# A helical minibinder on the strands and loops of a CBM20 domain-containing protein

The surface covered by the binder combines a short stretch of strand with neighbouring loops that carry aspartates, glycines and a phenylalanine. It belongs to a CBM20 domain-containing protein from Verrucomicrobiota, and the binder is a helical chain of 74 residues. All structures and binding effects described here are computed, and none has been measured.

Target sequence: MKKTTTKITKAASSSSRPAAARPARKAPAKKPAARTTSTKINATIDVGFGNTLYIRGEGPGLSWDRGLAMDCTADDQWTITISDAATPIVFKFLLNDTTWCAGNDYTVEPGGSTTVTPIF

Starting binder: DEIYRYYKNQYVYLYTKFRRKGRYDNAYELRRKFRKIARKYKRARAAGASYARLRRIARRMDRLLQRNLRRLLQ

The predicted pose of the binder on its target:
């Protein structure tokens, strides 16, 4: 396997605390509708026409064995949104799910957002 | 759908290249034509069309994108 695992956390952590733990709150019936965590991963890179940027890693829906195709939002912008992460997401990018970017794994905290420029 | 995502990504790539070069007529013609074929593809898929039918429509998206790549490079 071509996995590279790095446990470095670089984004500010995001966690929800029970509203009932607040000493001044009298309404413990907080709505859990805000429990969906959305983590956004962006890459700034022009990979050329015909190529697709993929992401592999550790997180909901991610694996080190098969990448997910990212969405192109401009000729040099790629994005994917990961829902319901509870721990830091560890990831790397690939061209066409075959060629790994250089360097160490990236991380992002749940609920955070990161934009990186991978090198191939 | 991986087929559609692939061609949609290539469309966005060319569209933004045209816009960044100020070639707005090319950008908007590409958008209009791509959206028309994309609707046909999505409707056929929703209707349970065969793989051969879907591939035929996808070849139309591919040809449109290849023509516009050549235009961009001129």
């Amino acid at each position: 396997m071509k996995k590279t695992t790095t446990k470095i956390t670089k984004a500010a952590s995001s966690s929800s605390r029970p509203a009932a733990a607040r000493p001044a709150r009298k309404a413990p019936a907080k709505k859990p509708a805000a429990r969906t965590t959305s983590t956004k991963i962006n890459a700034t890179i022009d990979v050329g026409f015909g190529n697709t940027l993929y992401i592999r890693g550790e997180g909901p829906g991610l694996s080190w064995d098969r990448g997910l195709a990212m969405d192109c939002t401009a000729d040099d912008q790629w994005t994917i949104t990961i829902s319901d992460a509870a721990t830091p997401i560890v990831f790397k990018f690939l061209l066409n799910d075959t060629t790994w970017c250089a360097g160490n794994d990236y991380t992002v905290e749940p609920g955070g957002s990161t934009t990186v420029t991978p090198i191939f | 759908d991986e087929i559609y995502r692939y061609y949609k990504n290539q469309y966005v790539y060319l569209y933004t290249k045209f816009r960044r070069k100020g070639r707005y007529d090319n950008a908007y013609e590409l958008r209009r034509k791509f959206r028309k074929i994309a609707r046909k593809y999505k409707r056929a898929r929703a209707a349970g069309a065969s793989y051969a039918r879907l591939r035929r429509i996808a070849r139309r998206m591919d040809r449109l994108l290849q023509r516009n790549l050549r235009r961009l490079l001129q």

The binder's first helix makes most of the contacts. Its R5, K8, N9 and V12 follow the target segment from A69 to A74. Binder residues Q10, Y13 and L14 meet the loop around target F49, joined by L69 from the third helix, while T16, K17 and R20 lie near target D75.

Each mutant carries one replacement and is compared with the template, the best design up to that point.

## K17R

With K17R, the predicted hold of the binder on the target loosens. Binder K17 forms salt bridges with target D46 and D75 and also packs against D75. Arginine keeps the bridges but loses the packing, which suggests that its broad, flat guanidinium group fits here less well than the compact amine of lysine.

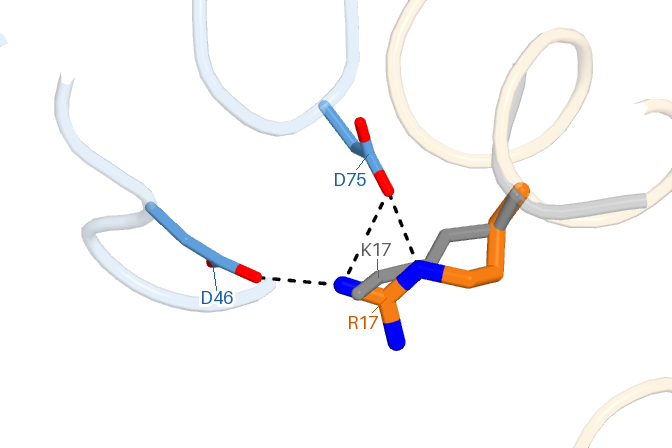
K17R beside target D46 and D75, with the old side chain in gray, the new one in orange and target residues in blue. Dashes in these pictures mark polar contacts in a single prediction; only those that persist from model to model count as bonds in the text.

## Y13H

Swap in Y13H and the design ends up a weaker binder in the prediction. Binder Y13 hydrogen-bonds to target D46 and lies against D46, G48, F49 and D75. Histidine preserves the hydrogen bond and most of the packing, but its smaller ring no longer rests on D46. A new hydrogen bond from binder K8 to the backbone of target C72 does not make up the difference.

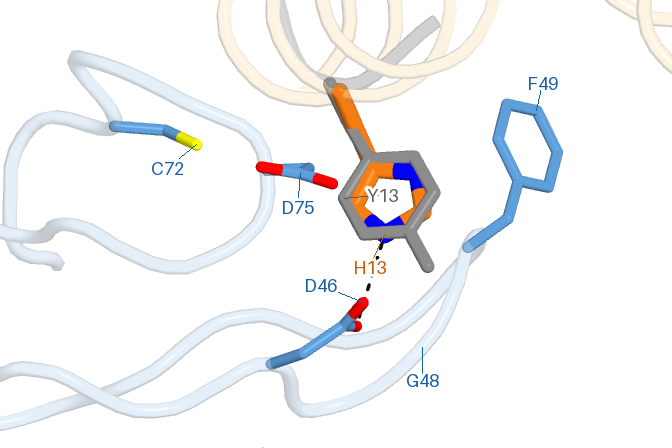
Y13H with target D46, G48, F49, C72 and D75.

## Y13T

The binder with Y13T is predicted to be a far weaker hit than the template. It cannot be placed on the target with confidence, so its contacts are unknown. Threonine has a hydroxyl, as tyrosine does, but is probably too short to reach target D46 or cover the loop around F49.

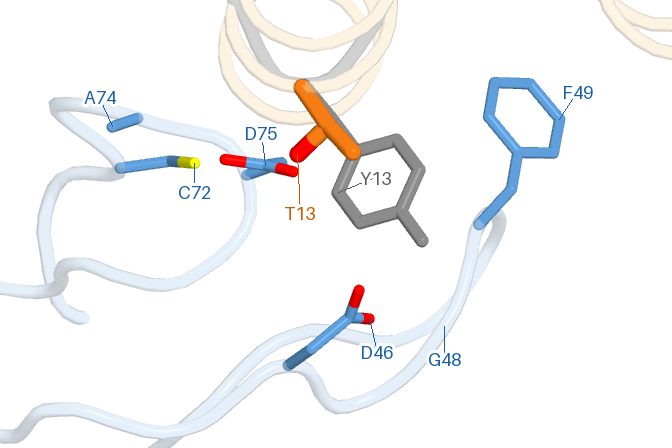
Y13T laid onto the template's pose, near target D46, G48, F49 and D75.

## N9E

In brief, the forecast for N9E is much worse. Binder N9 hydrogen-bonds to the backbone of target M70 and C72 and packs against D71 and C72, whereas the mutant has no reliable pose. An asparagine amide can both donate and accept hydrogen bonds, which suits an exposed backbone edge. Glutamate is longer, cannot donate when ionized and would bring negative charge close to target D71, and any of these could contribute.

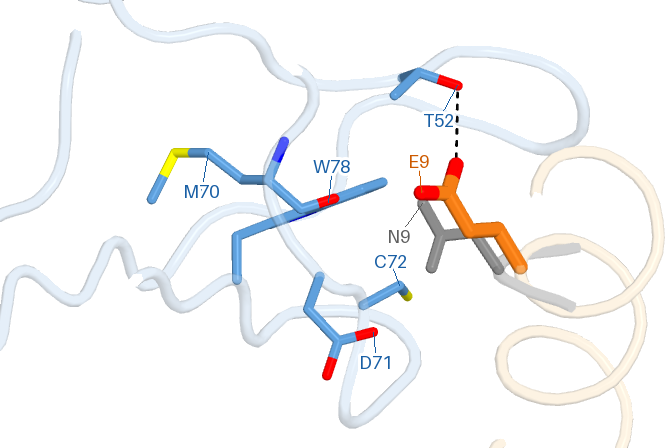
N9E with target T52, M70, D71, C72 and W78.

## R20F

R20F in the binder is expected to lower affinity for the target. Binder R20 rests against target D75 and forms salt bridges with D75 and D76. Phenylalanine makes no lasting contact, presumably because a neutral ring has little to offer these carboxylates.

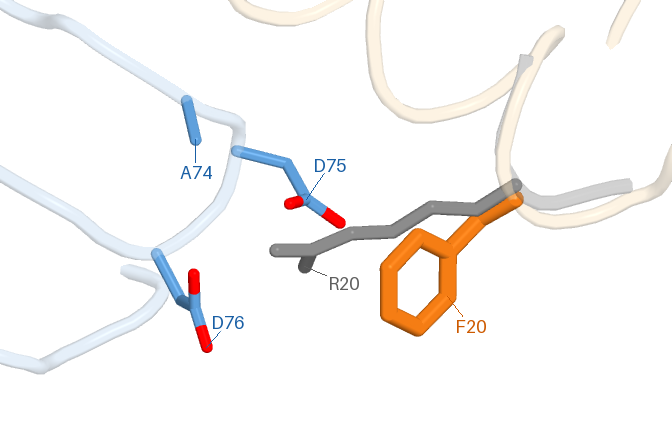
R20F near target A74, D75 and D76.

## Y6A

With Y6A, the modelled grip on the target loosens greatly. Binder Y6 only grazes target G50 and T52, and alanine makes no persistent contact. So light a touch does not explain so large a loss. The ring may support the binder's own structure or the placement of its first helix.

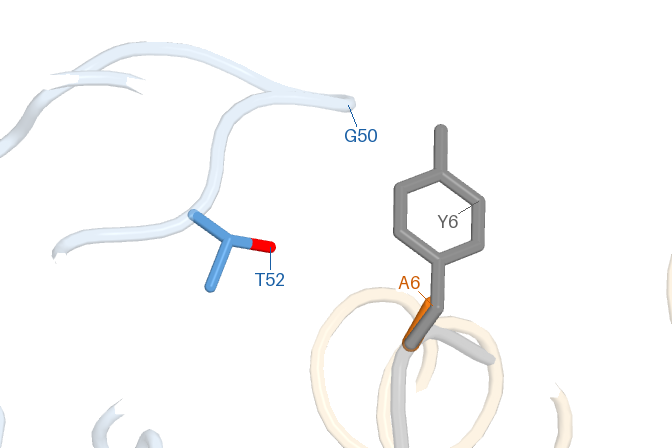
Y6A near target G50 and T52.

## K17L

Swapping in K17L gives a much weaker predicted binder. Leucine still packs against target D75 but cannot form lysine's salt bridges to D46 and D75. Nearby, binder T16 gains a hydrogen bond to D75, while R20 stops packing against it. Arginine at position 17 keeps the charge and costs less than leucine, so charge appears to come first and fit second.

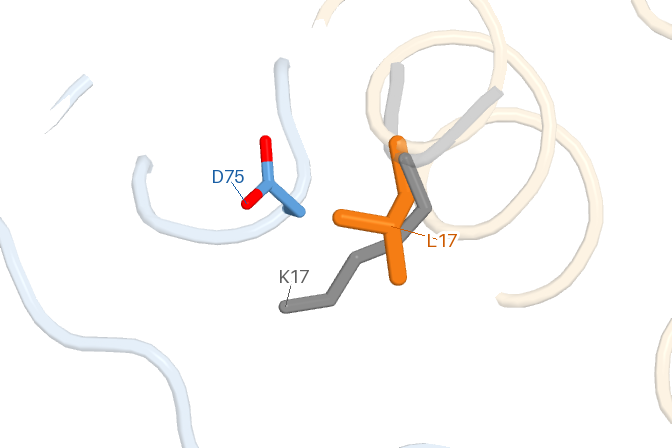
K17L beside target D75, with the template laid onto the mutant's pose.

## Y13A

The Y13A mutant is computed to be a much weaker hit than the template. Alanine removes both the ring that lies on the target loop and the hydroxyl that can bond to D46, and no trustworthy pose emerges. Together with histidine and threonine, it suggests that position 13 needs a large ring with a polar group at its far end.

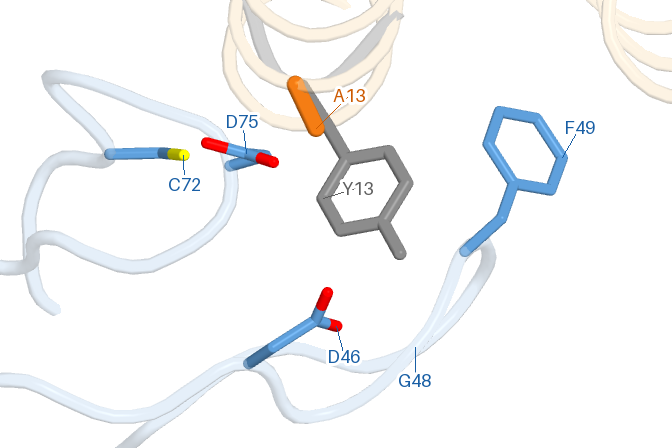
Y13A laid onto the template's pose, near target D46, G48, F49 and D75.

## T16V

In a word, the prediction for T16V is better. Binder T16 packs against target A74 and hydrogen-bonds to the backbone of D75. Valine, nearly the same shape with a methyl in place of the hydroxyl, keeps the packing and gives up the bond. A nonpolar partner probably suits the methyl of A74, and the old bond may not have repaid the cost of taking a hydroxyl out of water. This mutant becomes the template.

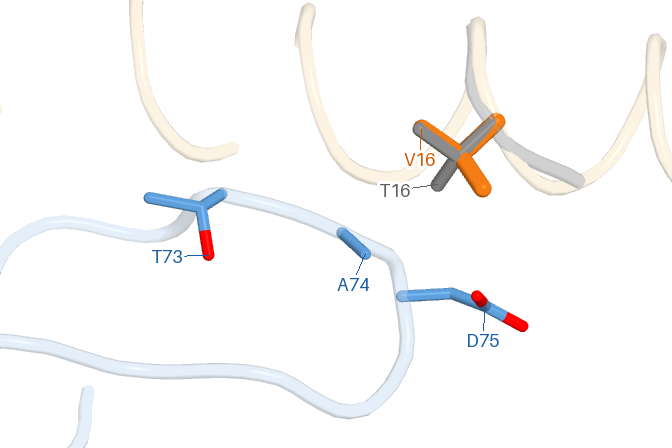
T16V with target T73, A74 and D75.

## V16R

V16R is expected to lower affinity sharply. Arginine packs against target A74, as valine does, but forms no salt bridge with nearby D75. Binder R20 loses its packing on D75, while Q10 picks up a hydrogen bond to the backbone of target G50. A plausible reading is that a bulky, unpaired charge suits this nonpolar contact poorly and disturbs R20, one helical turn away.

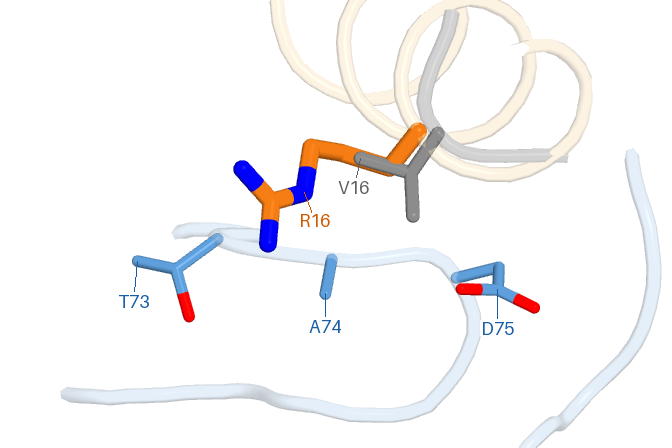
V16R with target T73, A74 and D75.

## L14Q

With L14Q, the computed hold on the target slackens greatly. Both leucine and glutamine at this binder position touch target F49, and in the mutant binder Q10 also gains hydrogen bonds to the backbone of target G50 and N51. The contacts alone do not account for the loss. The likely cause is chemical, since a polar amide is a poorer partner for a phenyl ring than leucine's hydrocarbon branch.

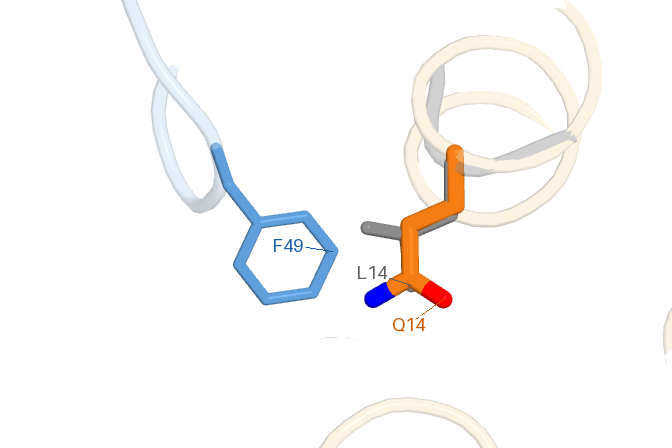
L14Q beside target F49.

## N9L

Swap in N9L and the predicted binding ends up far weaker. Leucine packs against target T52 and C72 but cannot make asparagine's hydrogen bonds to the backbone of M70 and C72. Binder K8 also loses its salt bridge to target D71, although R5 gains a hydrogen bond to the backbone of A69. Since both leucine and glutamate fare badly, the position seems to need a short, neutral amide.

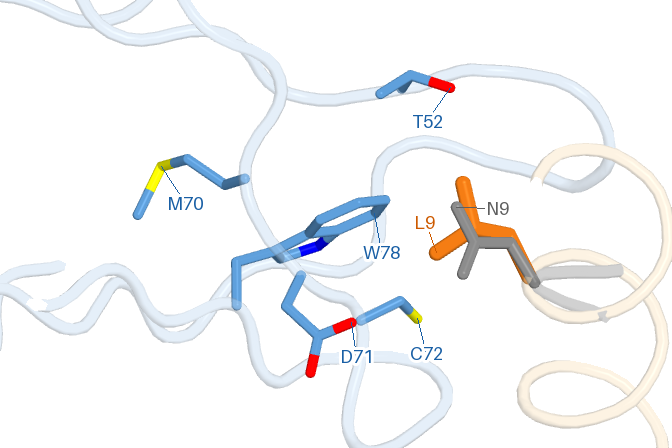
N9L near target T52, M70, D71, C72 and W78, with the template laid onto the mutant's pose.

## V16M

The binder with V16M is a hit comparable to the template, according to the prediction. Methionine keeps valine's contact with target A74 and extends to D75, with no evident benefit. Set beside threonine and arginine, this suggests that nonpolar character matters more here than exact size. The template keeps valine.

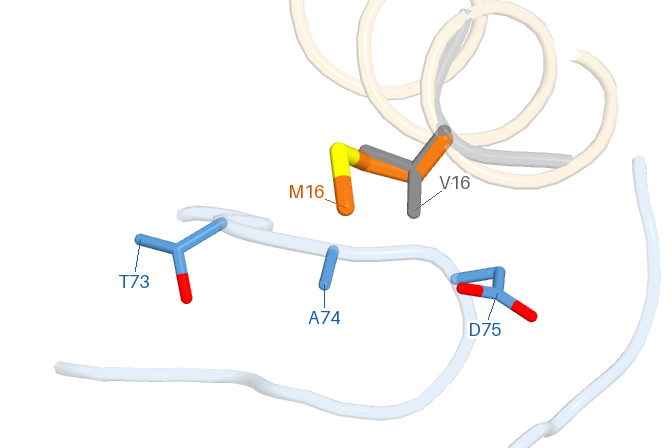
V16M with target T73, A74 and D75.

## V12I

The computed effect of V12I is, in a word, neutral. Isoleucine lies against target C72 and T73 just as valine does, so its extra carbon seems to be accommodated without finding a new partner. Binder Q10 gains hydrogen bonds to the backbone of target G50 and N51, while K8 loses its salt bridge to D71. The replacement is not carried forward.

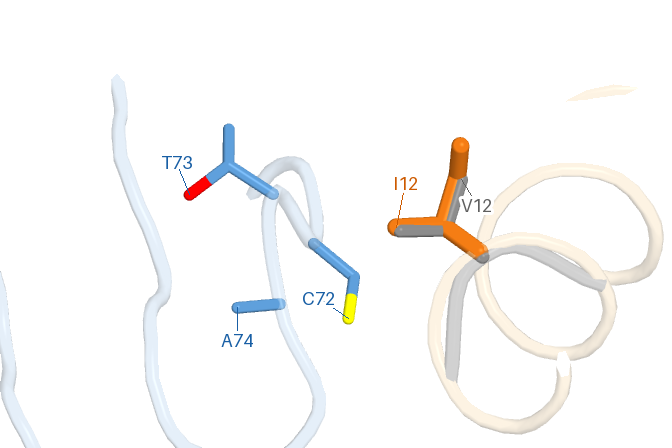
V12I with target C72, T73 and A74.

## L69V

L69V is expected to leave affinity for the target about intact. From the binder's third helix, valine still reaches target F49, so the shorter aliphatic side chain appears to serve as well as leucine. The hydrogen bonds from binder Q10 to the backbone of target G50 and N51 appear here too. The template is unchanged.

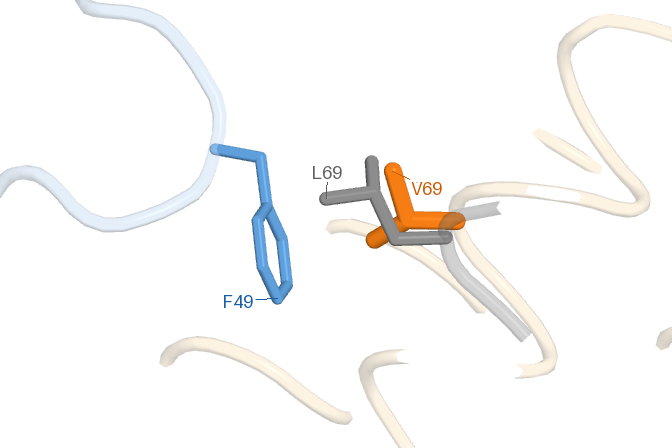
L69V beside target F49.

## L69Y

With L69Y, the predicted hold of the binder on the target tightens. Tyrosine takes over leucine's contact with target F49, and binder L65 now packs against that ring as well. A broad aromatic side chain may enclose F49 more fully than leucine or valine can. Binder Q10 again bonds to the backbone of target G50 and N51, but it also does so in the L14Q, V12I and L69V mutants, so those bonds are unlikely to explain the gain. The replacement is kept.

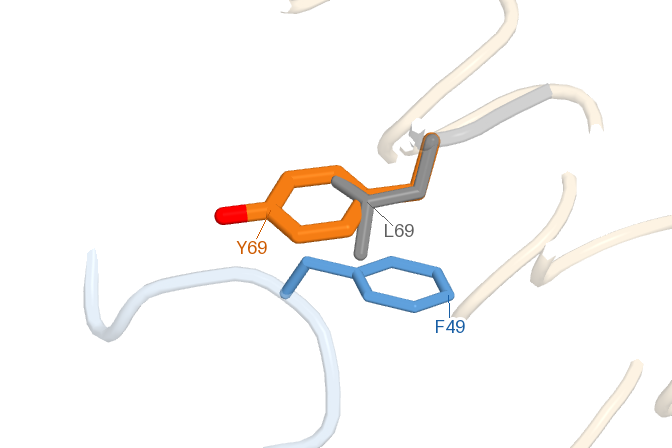
L69Y beside target F49, with the template laid onto the mutant's pose.

## The design with T16V + L69Y

The best design overall carries T16V + L69Y. It is predicted to bind better than the starting binder, and its interface is modelled with confidence.

Final binder: DEIYRYYKNQYVYLYVKFRRKGRYDNAYELRRKFRKIARKYKRARAAGASYARLRRIARRMDRLLQRNYRRLLQ

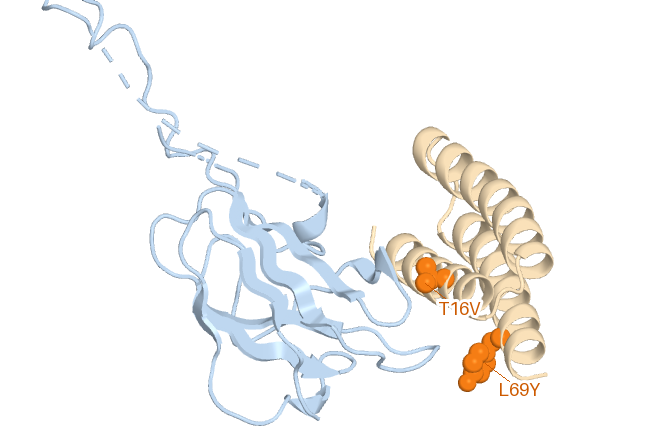
The final complex, with the target in pale blue, the binder in pale orange and the side chains from T16V + L69Y as orange spheres.

## What this target wants from a binder

The predictions favor a helix anchored by asparagine at binder position 9, bonded to the backbone of target M70 and C72, and by tyrosine at 13, spanning D46 and the F49 loop. They also favor positive charge opposite the aspartates, with lysine at 17 for target D46 and D75 and arginine at 20 for D75 and D76. Binder R5 and K8 pair with target D71, and Q10 bonds to the loop backbone, but none of these is tested by replacement.

Elsewhere, the preference is for hydrophobic surface. Target F49 is best served by leucine at binder position 14 and tyrosine at 69, with L65 alongside. Valine or methionine at 16 suits target A74, and valine or isoleucine at 12 suits C72 and T73. Binder Y6 is worth keeping despite its sparse contacts, which include a hydrogen bond to the backbone of target G50 in the final model.

The predictions argue against shrinking binder positions 6 or 13, exchanging the amide at 9 for an acid or a hydrocarbon, removing the charge at 17 or 20, and placing polar or charged groups at 14 or 16.